# Building a better nanobody against a CHRD domain-containing protein

The target is a CHRD domain-containing protein from Pseudomonadota.

Target: MNTAMLQRVTKGCAALALGLASMSASADVFTYTATLSGAIEEPPNASPGTGTVRVDFDTDNHLLTINTTFSGLLGPTTAAHIHCCTAVPETGTAGVATELPTFTGFPIGVTSGTYSHTFDTTLAATWNPSFVTSFGGGTIAGAEAAFLAGLDAGTAYLNLHTEFAPGGEIRGFLQPVPEPATFALLALGAPVVLLAARRRRGKQ

Starting nanobody: QVQLQESGGGLVQPGGSLRLSCAASGTTDNIYSEGWYRQAPGKERELVASINEGGSTYYAESVEGRFTISRDNVKNTLYLQMNSLKPEDTAMYYCRDFYQESWGQGTQVTVSS

Backbone model:
């Protein structure tokens, strides 16, 4: 195997790696999802209610978008929030992190519904003042950072409060979802590696 | 941060009355929804009564008509007036702030002759 052949293979791998890294580093919108249930409430409850939630946090533009659906609640809704941050991932309770007394425009007095809203995370009104103090070090930028860290760690949960369960009828801990560009890179990477491997074997 | 402290528990005869208090201190400007729970030995903690900012209340069926929840917003104190007490009401009683997820230490209520 000559030096010129090693240098071309090495350069090709580096170029491919740089291309993949560049594509994966282009997104600053973080996506989180959860399924809502009463079984993971504290205390647990037997509500047949269910829901789904998607959270998109654009940290560059300071936009927090919440999309949720829910149905089958035993009591009418009184509030919805994201709580953060529990001491242990996916368990325990934490105080409200987001807007009080409830998400702006969240449907109240219903047992099923949908909600879509985008919050400006630079506004004090987006956050519970107690969260800003306790987790954010007293600043809005600190609250944004702490909230992102909580979402990434699985210590933040969406909670639906109802007349049946004032502490929460259904909730779900938000879990990170890979970026769409990451999925695209994974789907494209395997064929390229296989083609490269076949070319190596053919030059034997 | 909200700290909660219960008081007013004690020993009482069946048919008697007690008034529990839950004093809130710390950052009390954000109290929107509160409740009383109880836990008897060997049983799970259960919601007894709750009250929201607008004054809407909830009562467990076992206590409805006998217990009254109320709140003094000036004193930041939650109350549970318990009338016509029964031995089945014997439990440790806890207050909870539903949005800040704060609990008190509890106050014992014992109903026996």
């Amino acid at each position: 195997m000559n030096t010129a052949m090693l240098q071309r293979v090495t350069k090709g791998c580096a170029a491919l790696a740089l291309g993949l890294a560049s594509m994966s580093a282009s997104a600053d919108v973080f996506t989180y999802t959860a399924t809502l249930s009463g079984a993971i409430e504290e205390p647990p409850n037997a509500s047949p209610g269910t829901g789904t939630v998607r959270v998109d946090f654009d940290t560059d533009n300071h936009l927090l978008t919440i999309n949720t659906t829910f149905s089958g609640l035993l009591g009418p809704t009184t509030a919805a929030h994201i709580h953060c941050c529990t001491a242990v991932p996916e368990t325990g309770t934490a105080g409200v992190a987001t807007e009080l007394p409830t998400f702006t425009g969240f449907p109240i007095g219903v047992t099923s519904g949908t909600y879509s809203h985008t919050f400006d995370t630079t506004l004090a009104a987006t956050w519970n003042p107690s969260f800003v103090t306790s987790f954010g070090g007293g600043t809005i930028a600190g609250a944004e950072a702490a909230f992102l860290a909580g979402l990434d760690a699985g210590t933040a949960y969406l909670n639906l409060h109802t007349e049946f369960a004032p502490g929460g009828e259904i909730r779900g801990f938000l879990q990170p979802v890979p970026e769409p560009a990451t999925f695209a890179l994974l789907a494209l990477g395997a064929p390229v590696v296989l083609l490269a491997a076949r070319r190596r074997r053919g030059k034997q | 941060q909200v700290q909660l402290q219960e008081s007013g528990g004690g020993l009482v005869q069946p048919g008697g009355s007690l008034r529990l208090s839950c004093a809130a201190s710390g950052t009390t400007d954000n109290i929107y929804s509160e409740g009383w729970y109880r836990q008897a030995p060997g049983k799970e903690r259960e919601l007894v009564a709750s009250i929201n900012e607008g004054g809407s209340t909830y009562y467990a069926e076992s206590v409805e008509g006998r217990f009254t929840i109320s709140r003094d917003n000036v004193k930041n104190t939650l109350y549970l007036q318990m009338n016509s007490l029964k031995p089945e009401d014997t439990a440790m009683y806890y207050c909870r702030d539903f949005y800040q997820e704060s609990w008190g230490q509890g106050t014992q209520v014992t109903v026996s002759s």

The structures and the binding changes below are computed, not measured: a model scores predicted interfaces.

## 1. N30Y and S50T

If the starting nanobody, our first working design, undergoes N30Y in CDR1 and S50T in CDR2, its complex with the target is predicted to form less readily. N30 packs against the target's L100, and Y30 loses that contact. S50 rests on the target's P166, and T50 still does. Tyrosine's extra bulk may simply not suit position 30, though the two substitutions aren't separated. Neither is kept.

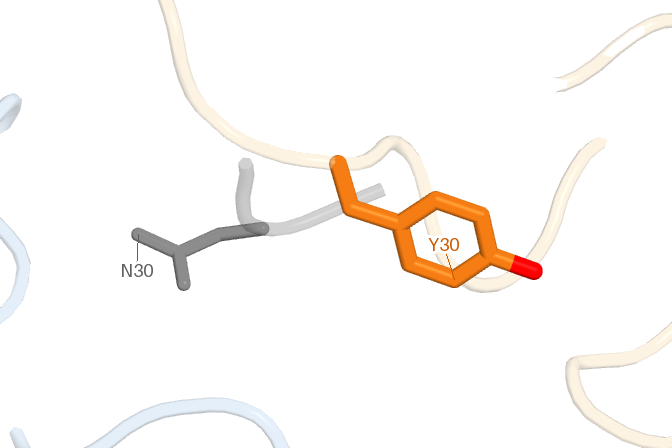
N30Y, with the old side chain in gray and the new one in orange, the old binder laid onto the new pose; target residues would be blue, but none is close enough to be drawn. Dashes in these pictures mark polar contacts in a single prediction; the text goes by what most predictions agree on, which may be fewer bonds.

## 2. N30S, R96K, Y99F and E101Q

The variant with N30S in CDR1 plus R96K, Y99F and E101Q in CDR3 is predicted to bind the target far worse than the working design. Before the change, R96 hydrogen-bonds to the backbone of the target's E42, and E101 packs against T93, A94 and G95. Y99 sits among A79, H81, V96 and H161, with a backbone-to-backbone hydrogen bond to V96. The model finds no trustworthy arrangement for the variant, so there are no new contacts to compare. E101Q removes a negative charge, which may matter, but four substitutions moved at once. All are dropped.

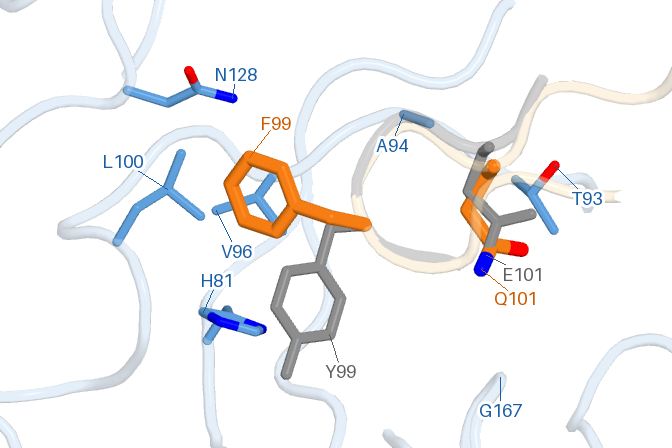
Y99F and E101Q, the variant laid onto the earlier design's pose, near the target's H81, T93, A94 and V96.

## 3. D29P and E53W

Should D29P in CDR1 and E53W in CDR2 be adopted, the target is predicted to be held more tightly. E53 has no steady contact with the target. W53 packs on the target's P101, and its side chain hydrogen-bonds to the backbone of T78. A large aromatic ring plausibly suits a proline better than a charged glutamate does. Position 29 touches nothing steadily before or after, but T28 gains a hydrogen bond to the target's S130 and Y99 now also packs on L100. The pair isn't split, so credit stays shared. Both substitutions enter the working design.

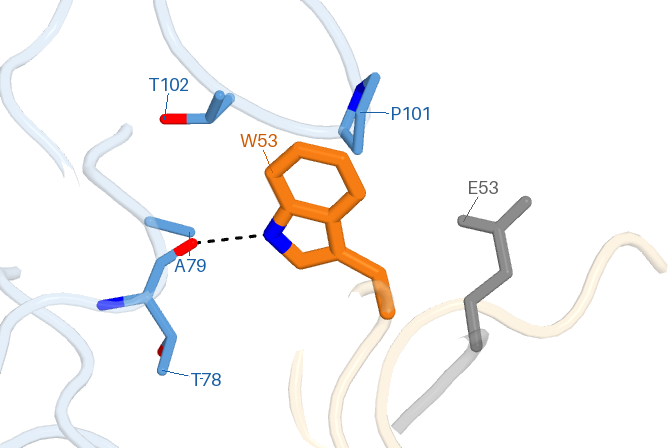
E53W near the target's T78, A79, P101 and T102.

## 4. S33A, E34M and G54L

If the binder undergoes S33A and E34M in CDR1 and G54L in CDR2, its complex with the target is predicted to form far less readily. The old contacts don't explain this: S33 only grazes the target's P166, while E34 and G54 have no steady contact at all. The variant's predicted pose is too uncertain to read, so the cause stays open. The working design is unchanged.

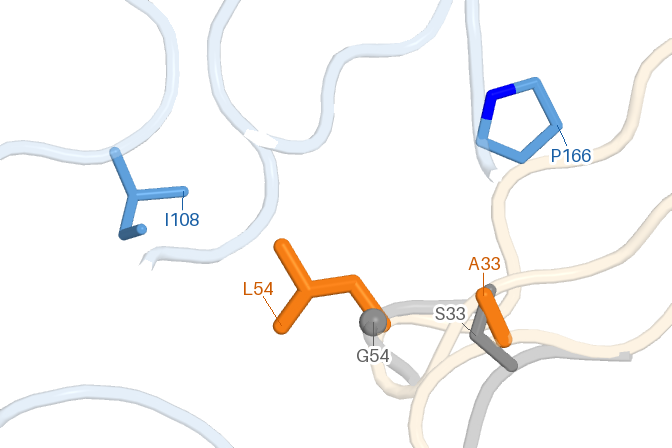
S33A and G54L, the variant laid onto the earlier design's pose, near the target's I108 and P166.

## 5. G54L, S56K and Y58N

The variant with G54L, S56K and Y58N, all in or beside the CDR2 loop, is predicted to bind the target better than the working design. S56 merely brushes the target's E163; K56 packs on it and forms a salt bridge. Y58 has no steady contact, whereas the side chain of N58 hydrogen-bonds to E163's backbone. L54 makes only slight contact with I108. Placing a positive lysine opposite a negative glutamate is a likely part of the gain, but the three aren't tested apart. G54L also appeared in the previous variant, so it isn't harmful in every setting. All three are carried forward.

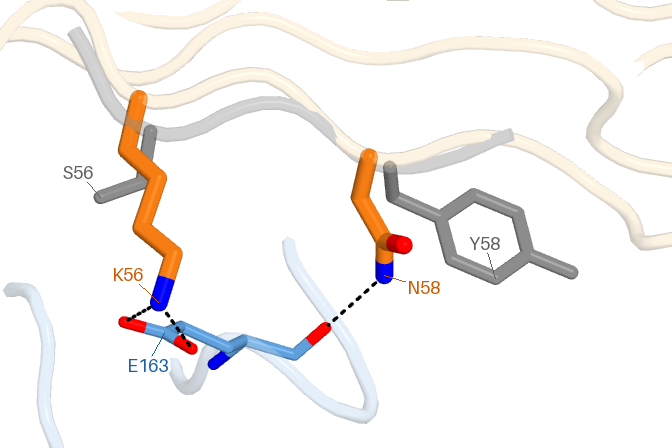
S56K and Y58N beside the target's E163.

## 6. Y32F, S33I, S50G and F98L

Should Y32F and S33I in CDR1, S50G in CDR2 and F98L in CDR3 be adopted, the target is predicted to be held far more weakly. Y32 packs on the target's L100 and P101; F32 keeps neither contact. F98 packs on P166 and G167, while L98 ends up against H161 instead. S33 loses its light touch on P166, and G50 keeps one. Elsewhere, Y99 lets go of A79 and H81, and T28 of P129, although N58 gains a hydrogen bond to F164's backbone. Leucine's lack of an aromatic ring may be one cost here. The working design stays as it was.

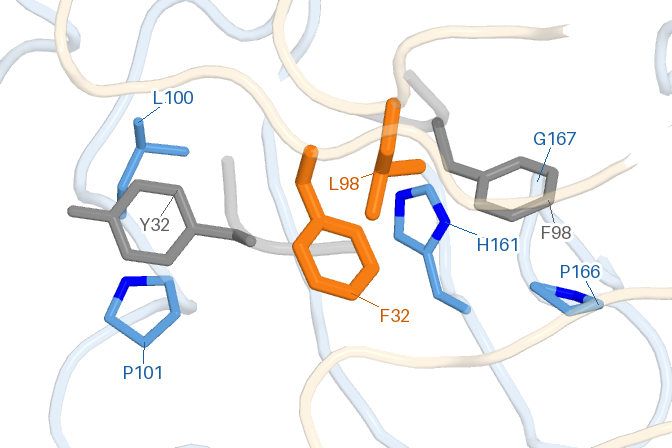
Y32F and F98L near the target's L100, P101, H161, P166 and G167.

## 7. T28D, W53D, L54Y and Y99F

If the binder undergoes T28D in CDR1, W53D and L54Y in CDR2, and Y99F in CDR3, its complex with the target is predicted to form less readily. T28 packs on the target's P129 and hydrogen-bonds to S130; D28 only skims L100, N128 and P129. W53 loses its bond to T78's backbone, and D53 barely reaches P101. Y54 does better than L54, packing on T78 and I108, and F99 keeps every contact Y99 had. Swapping a broad aromatic for a small charged side chain at position 53 is a plausible cost. None of the four is kept.

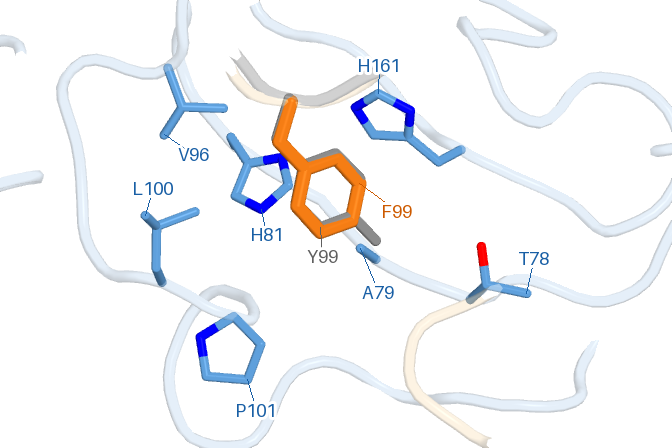
Y99F near the target's A79, H81, V96, L100 and H161.

## 8. S33L, S50D and F98Y

The variant with S33L in CDR1, S50D in CDR2 and F98Y in CDR3 is predicted to bind the target far worse than the working design. S33 and S50 both lie lightly against the target's P166, and F98 packs on P166 and G167. No dependable pose emerges for the variant, so its contacts can't be read. S50D would put a charge near a nonpolar proline, which may be unfavorable, but the substitutions weren't tried singly. All three are set aside.

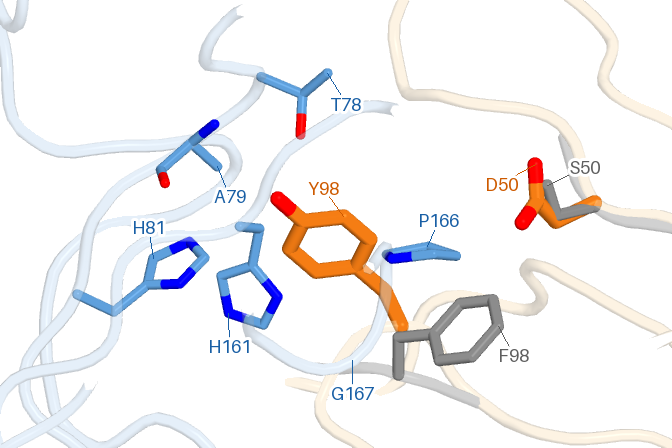
S50D and F98Y, the variant laid onto the earlier design's pose, near the target's H161, P166 and G167.

## 9. S50Y, K56R and Y99V

Should S50Y and K56R in CDR2 and Y99V in CDR3 be adopted, the target is predicted to be held far more weakly. Y99 packs against the target's A79, H81, V96, L100 and H161; K56 bridges to E163. The model can't place the variant with any certainty. K56R at least preserves the positive charge. Y99V replaces a large aromatic ring with a small side chain, which probably fills that site poorly. The working design still carries S50, K56 and Y99.

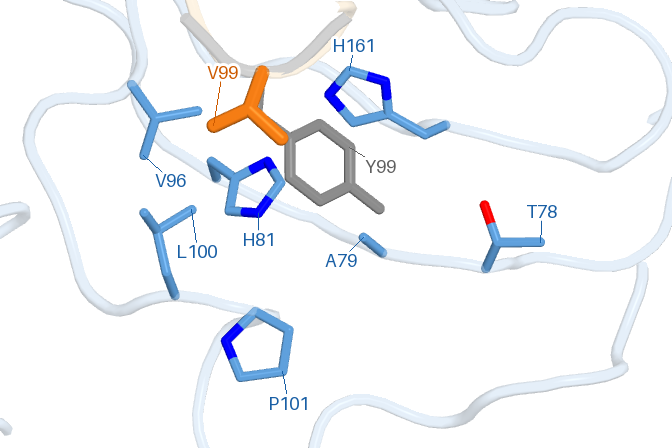
Y99V, the variant laid onto the earlier design's pose, near the target's A79, H81, V96, L100 and H161.

## 10. Q100R and E101H

If the binder undergoes Q100R and E101H, neighbors in CDR3, its complex with the target is predicted to form far less readily. Q100's side chain hydrogen-bonds to the target's N128, and E101 packs on T93, A94 and G95. The variant yields no reliable pose to set against these. E101H, like E101Q earlier, takes away the glutamate's usual negative charge, a possible reason, though Q100R changes the charge too. Neither is retained.

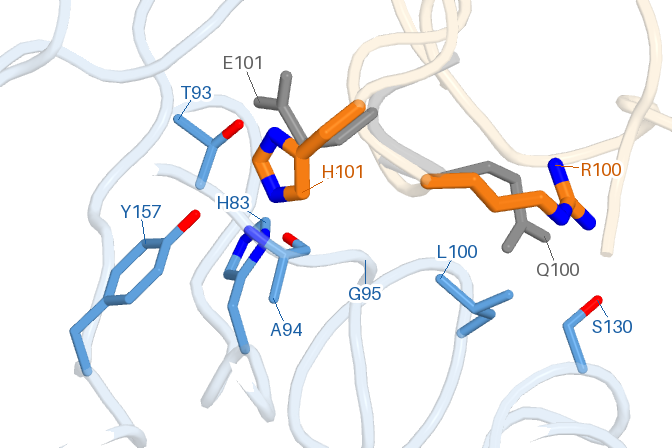
Q100R and E101H, the variant laid onto the earlier design's pose, near the target's T93, A94, G95 and S130.

## 11. T28V, N30G, I31L and G55D

The variant with T28V, N30G and I31L in CDR1 and G55D in CDR2 is predicted to bind the target better than the working design. T28 gives up its packing on the target's P129 and its hydrogen bonds to S130, and V28 has no steady contact. Its neighbor T27 takes over, packing on P129 and S130 and hydrogen-bonding to T133. Positions 30, 31 and 55 touch nothing steadily before or after. The new T27 contacts may offset those lost at 28, but nothing shows which substitution matters. All four join the working design.

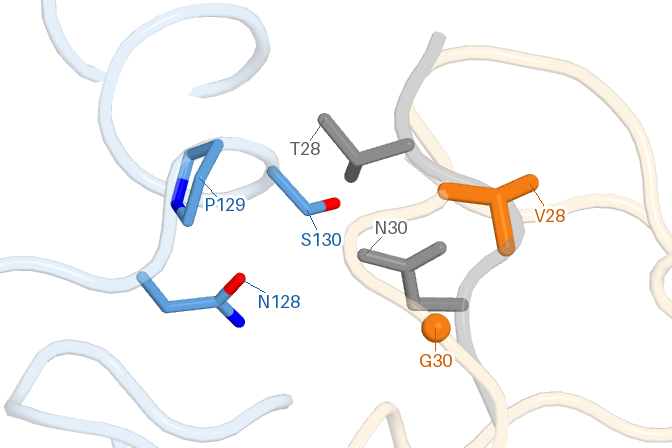
T28V and N30G near the target's N128, P129 and S130.

## 12. S50T, R96G, F98L and Q100D

Should S50T in CDR2 and R96G, F98L and Q100D in CDR3 be adopted, the target is predicted to be held far more weakly. L98 keeps P166 but loses G167. D100 trades the bond to N128 for packing on G95 and a bond to V96's backbone. G96 loses R96's faint contact with E42 and G167, while T50 grazes P166. L31 gains L100 and P101, and G26's backbone bonds to S130, but T27 loses P129 and S130, and Q1's backbone loses S134. As before, leucine lacks the aromatic ring at 98, one possible cost among several. The working design stands.

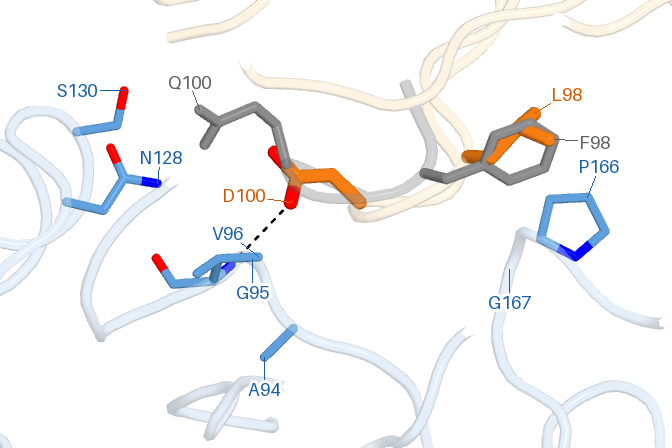
F98L and Q100D near the target's G95, V96, N128, P166 and G167.

## 13. P29L and E101K

If the binder undergoes P29L in CDR1 and E101K in CDR3, its complex with the target is predicted to form far less readily. P29 now packs on the target's L100 and P129, and E101 on T93, A94 and G95. The variant's pose can't be trusted. E101K reverses a charge, and every replacement tried at 101 has removed the negative one. That may be the problem, although the recorded packing doesn't show why charge would matter. Both are rejected.

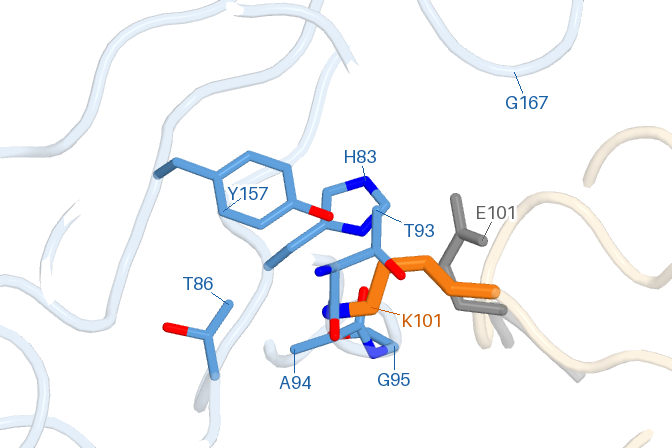
E101K, the variant laid onto the earlier design's pose, near the target's T93, A94 and G95.

## 14. T27N, Y99W and Q100P

The variant with T27N in CDR1 and Y99W and Q100P in CDR3 is predicted to bind the target far worse than the working design. W99 keeps its neighbors and adds P101, but loses the backbone bond to V96. P100 only skims A94, G95 and V96. N27 barely meets S130 and T133, P29 leaves L100 and P129, and Q1 loses S134. Proline has no side-chain group to replace glutamine's hydrogen bond to N128, a likely part of the loss. Nothing is carried forward.

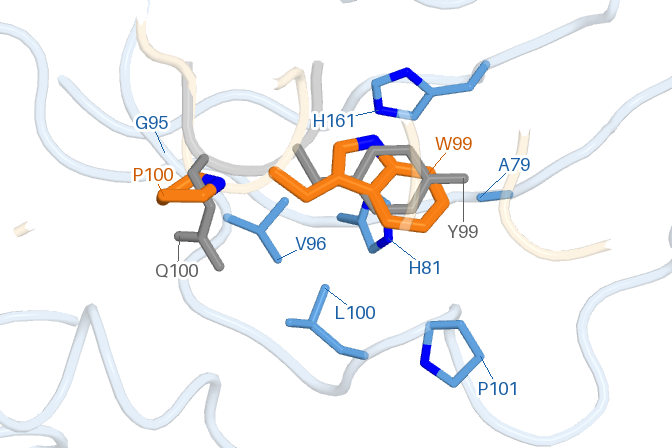
Y99W and Q100P near the target's H81, G95, V96, L100 and P101.

## 15. S33T, W53M, L54F and Y99K

Should S33T in CDR1, W53M and L54F in CDR2, and Y99K in CDR3 be adopted, the target is predicted to be held far more weakly. At stake are W53's contacts with T78 and P101 and Y99's with A79, H81, V96, L100 and H161. No credible pose results. Y99K likely suits its site badly, setting a charged chain where an aromatic ring met several nonpolar residues. The working design is untouched.

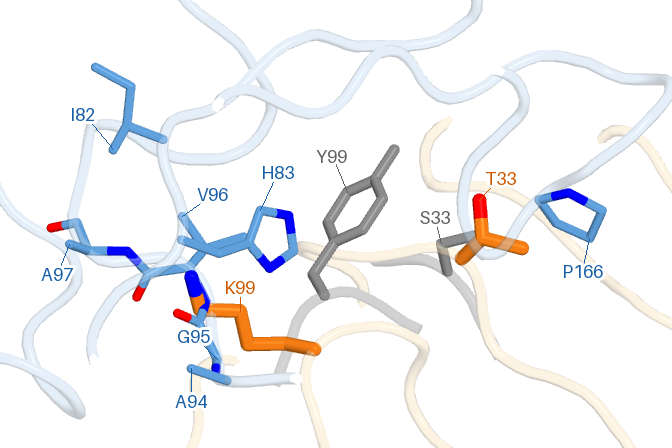
S33T and Y99K, the variant laid onto the earlier design's pose, near the target's H83, G95, V96 and P166.

## 16. P29I, Y32M, L54M and F98Y

If the binder undergoes P29I and Y32M in CDR1, L54M in CDR2 and F98Y in CDR3, its complex with the target is predicted to form about as readily. I29 still packs on L100 and P129, M32 on L100 and P101, and Y98 on P166 and G167. M54 adds T78 and I108, and Y99 gains P101, but T27 loses P129 and S130, and Q1 loses S134. Similar-sized nonpolar or aromatic replacements seem able to preserve these contacts. With no predicted gain, the working design stays.

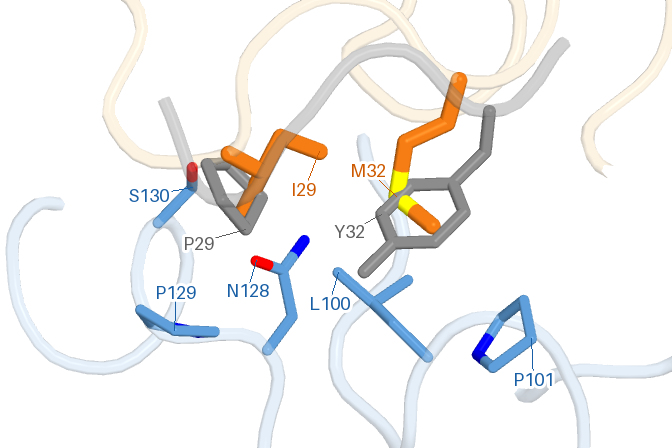
P29I and Y32M near the target's L100, P101, N128, P129 and S130.

## The overall best

The best design is the one reached with T28V, N30G, I31L and G55D, on top of D29P, E53W, G54L, S56K and Y58N. It is predicted to bind far better than the starting nanobody.

Final design: QVQLQESGGGLVQPGGSLRLSCAASGTVPGLYSEGWYRQAPGKERELVASINWLDKTNYAESVEGRFTISRDNVKNTLYLQMNSLKPEDTAMYYCRDFYQESWGQGTQVTVSS

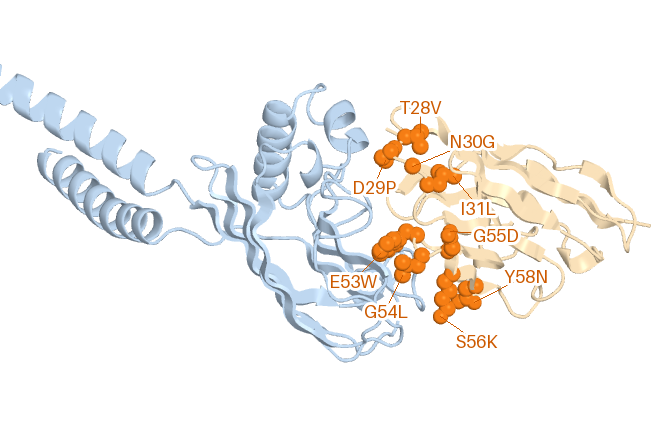
The whole final complex, target pale blue and binder pale orange, with the side chains that differ from the start as orange spheres.

## What this target wants from a binder

The predictions favor an aromatic CDR3 center. Y99 fits among the target's A79, H81, V96, L100 and H161. Phenylalanine can keep those contacts, but only appeared in variants that fared worse; tryptophan, valine and lysine came with large losses. Position 98 favors a ring against P166 and G167: tyrosine can stand in for phenylalanine, while leucine twice accompanied large losses.

Keep Q100 for N128 and E101 beside T93, A94 and G95. Every variant changing either fared far worse, always with other substitutions present.

In CDR2, the predictions favor W53 over P101 and T78, and a positive K56 facing E163, with N58 in support. In CDR1, T27 meets P129, S130 and T133, while 29 and 32 want side chains that pack on L100; isoleucine and methionine look tolerable there.

Avoid enlarging S33 or S50 near P166 without a test of that change alone. No such variant improved the prediction, and even S33A and S50G sat in failing groups, so size can't be the whole story. Be equally wary of acidic side chains at 28 and 53.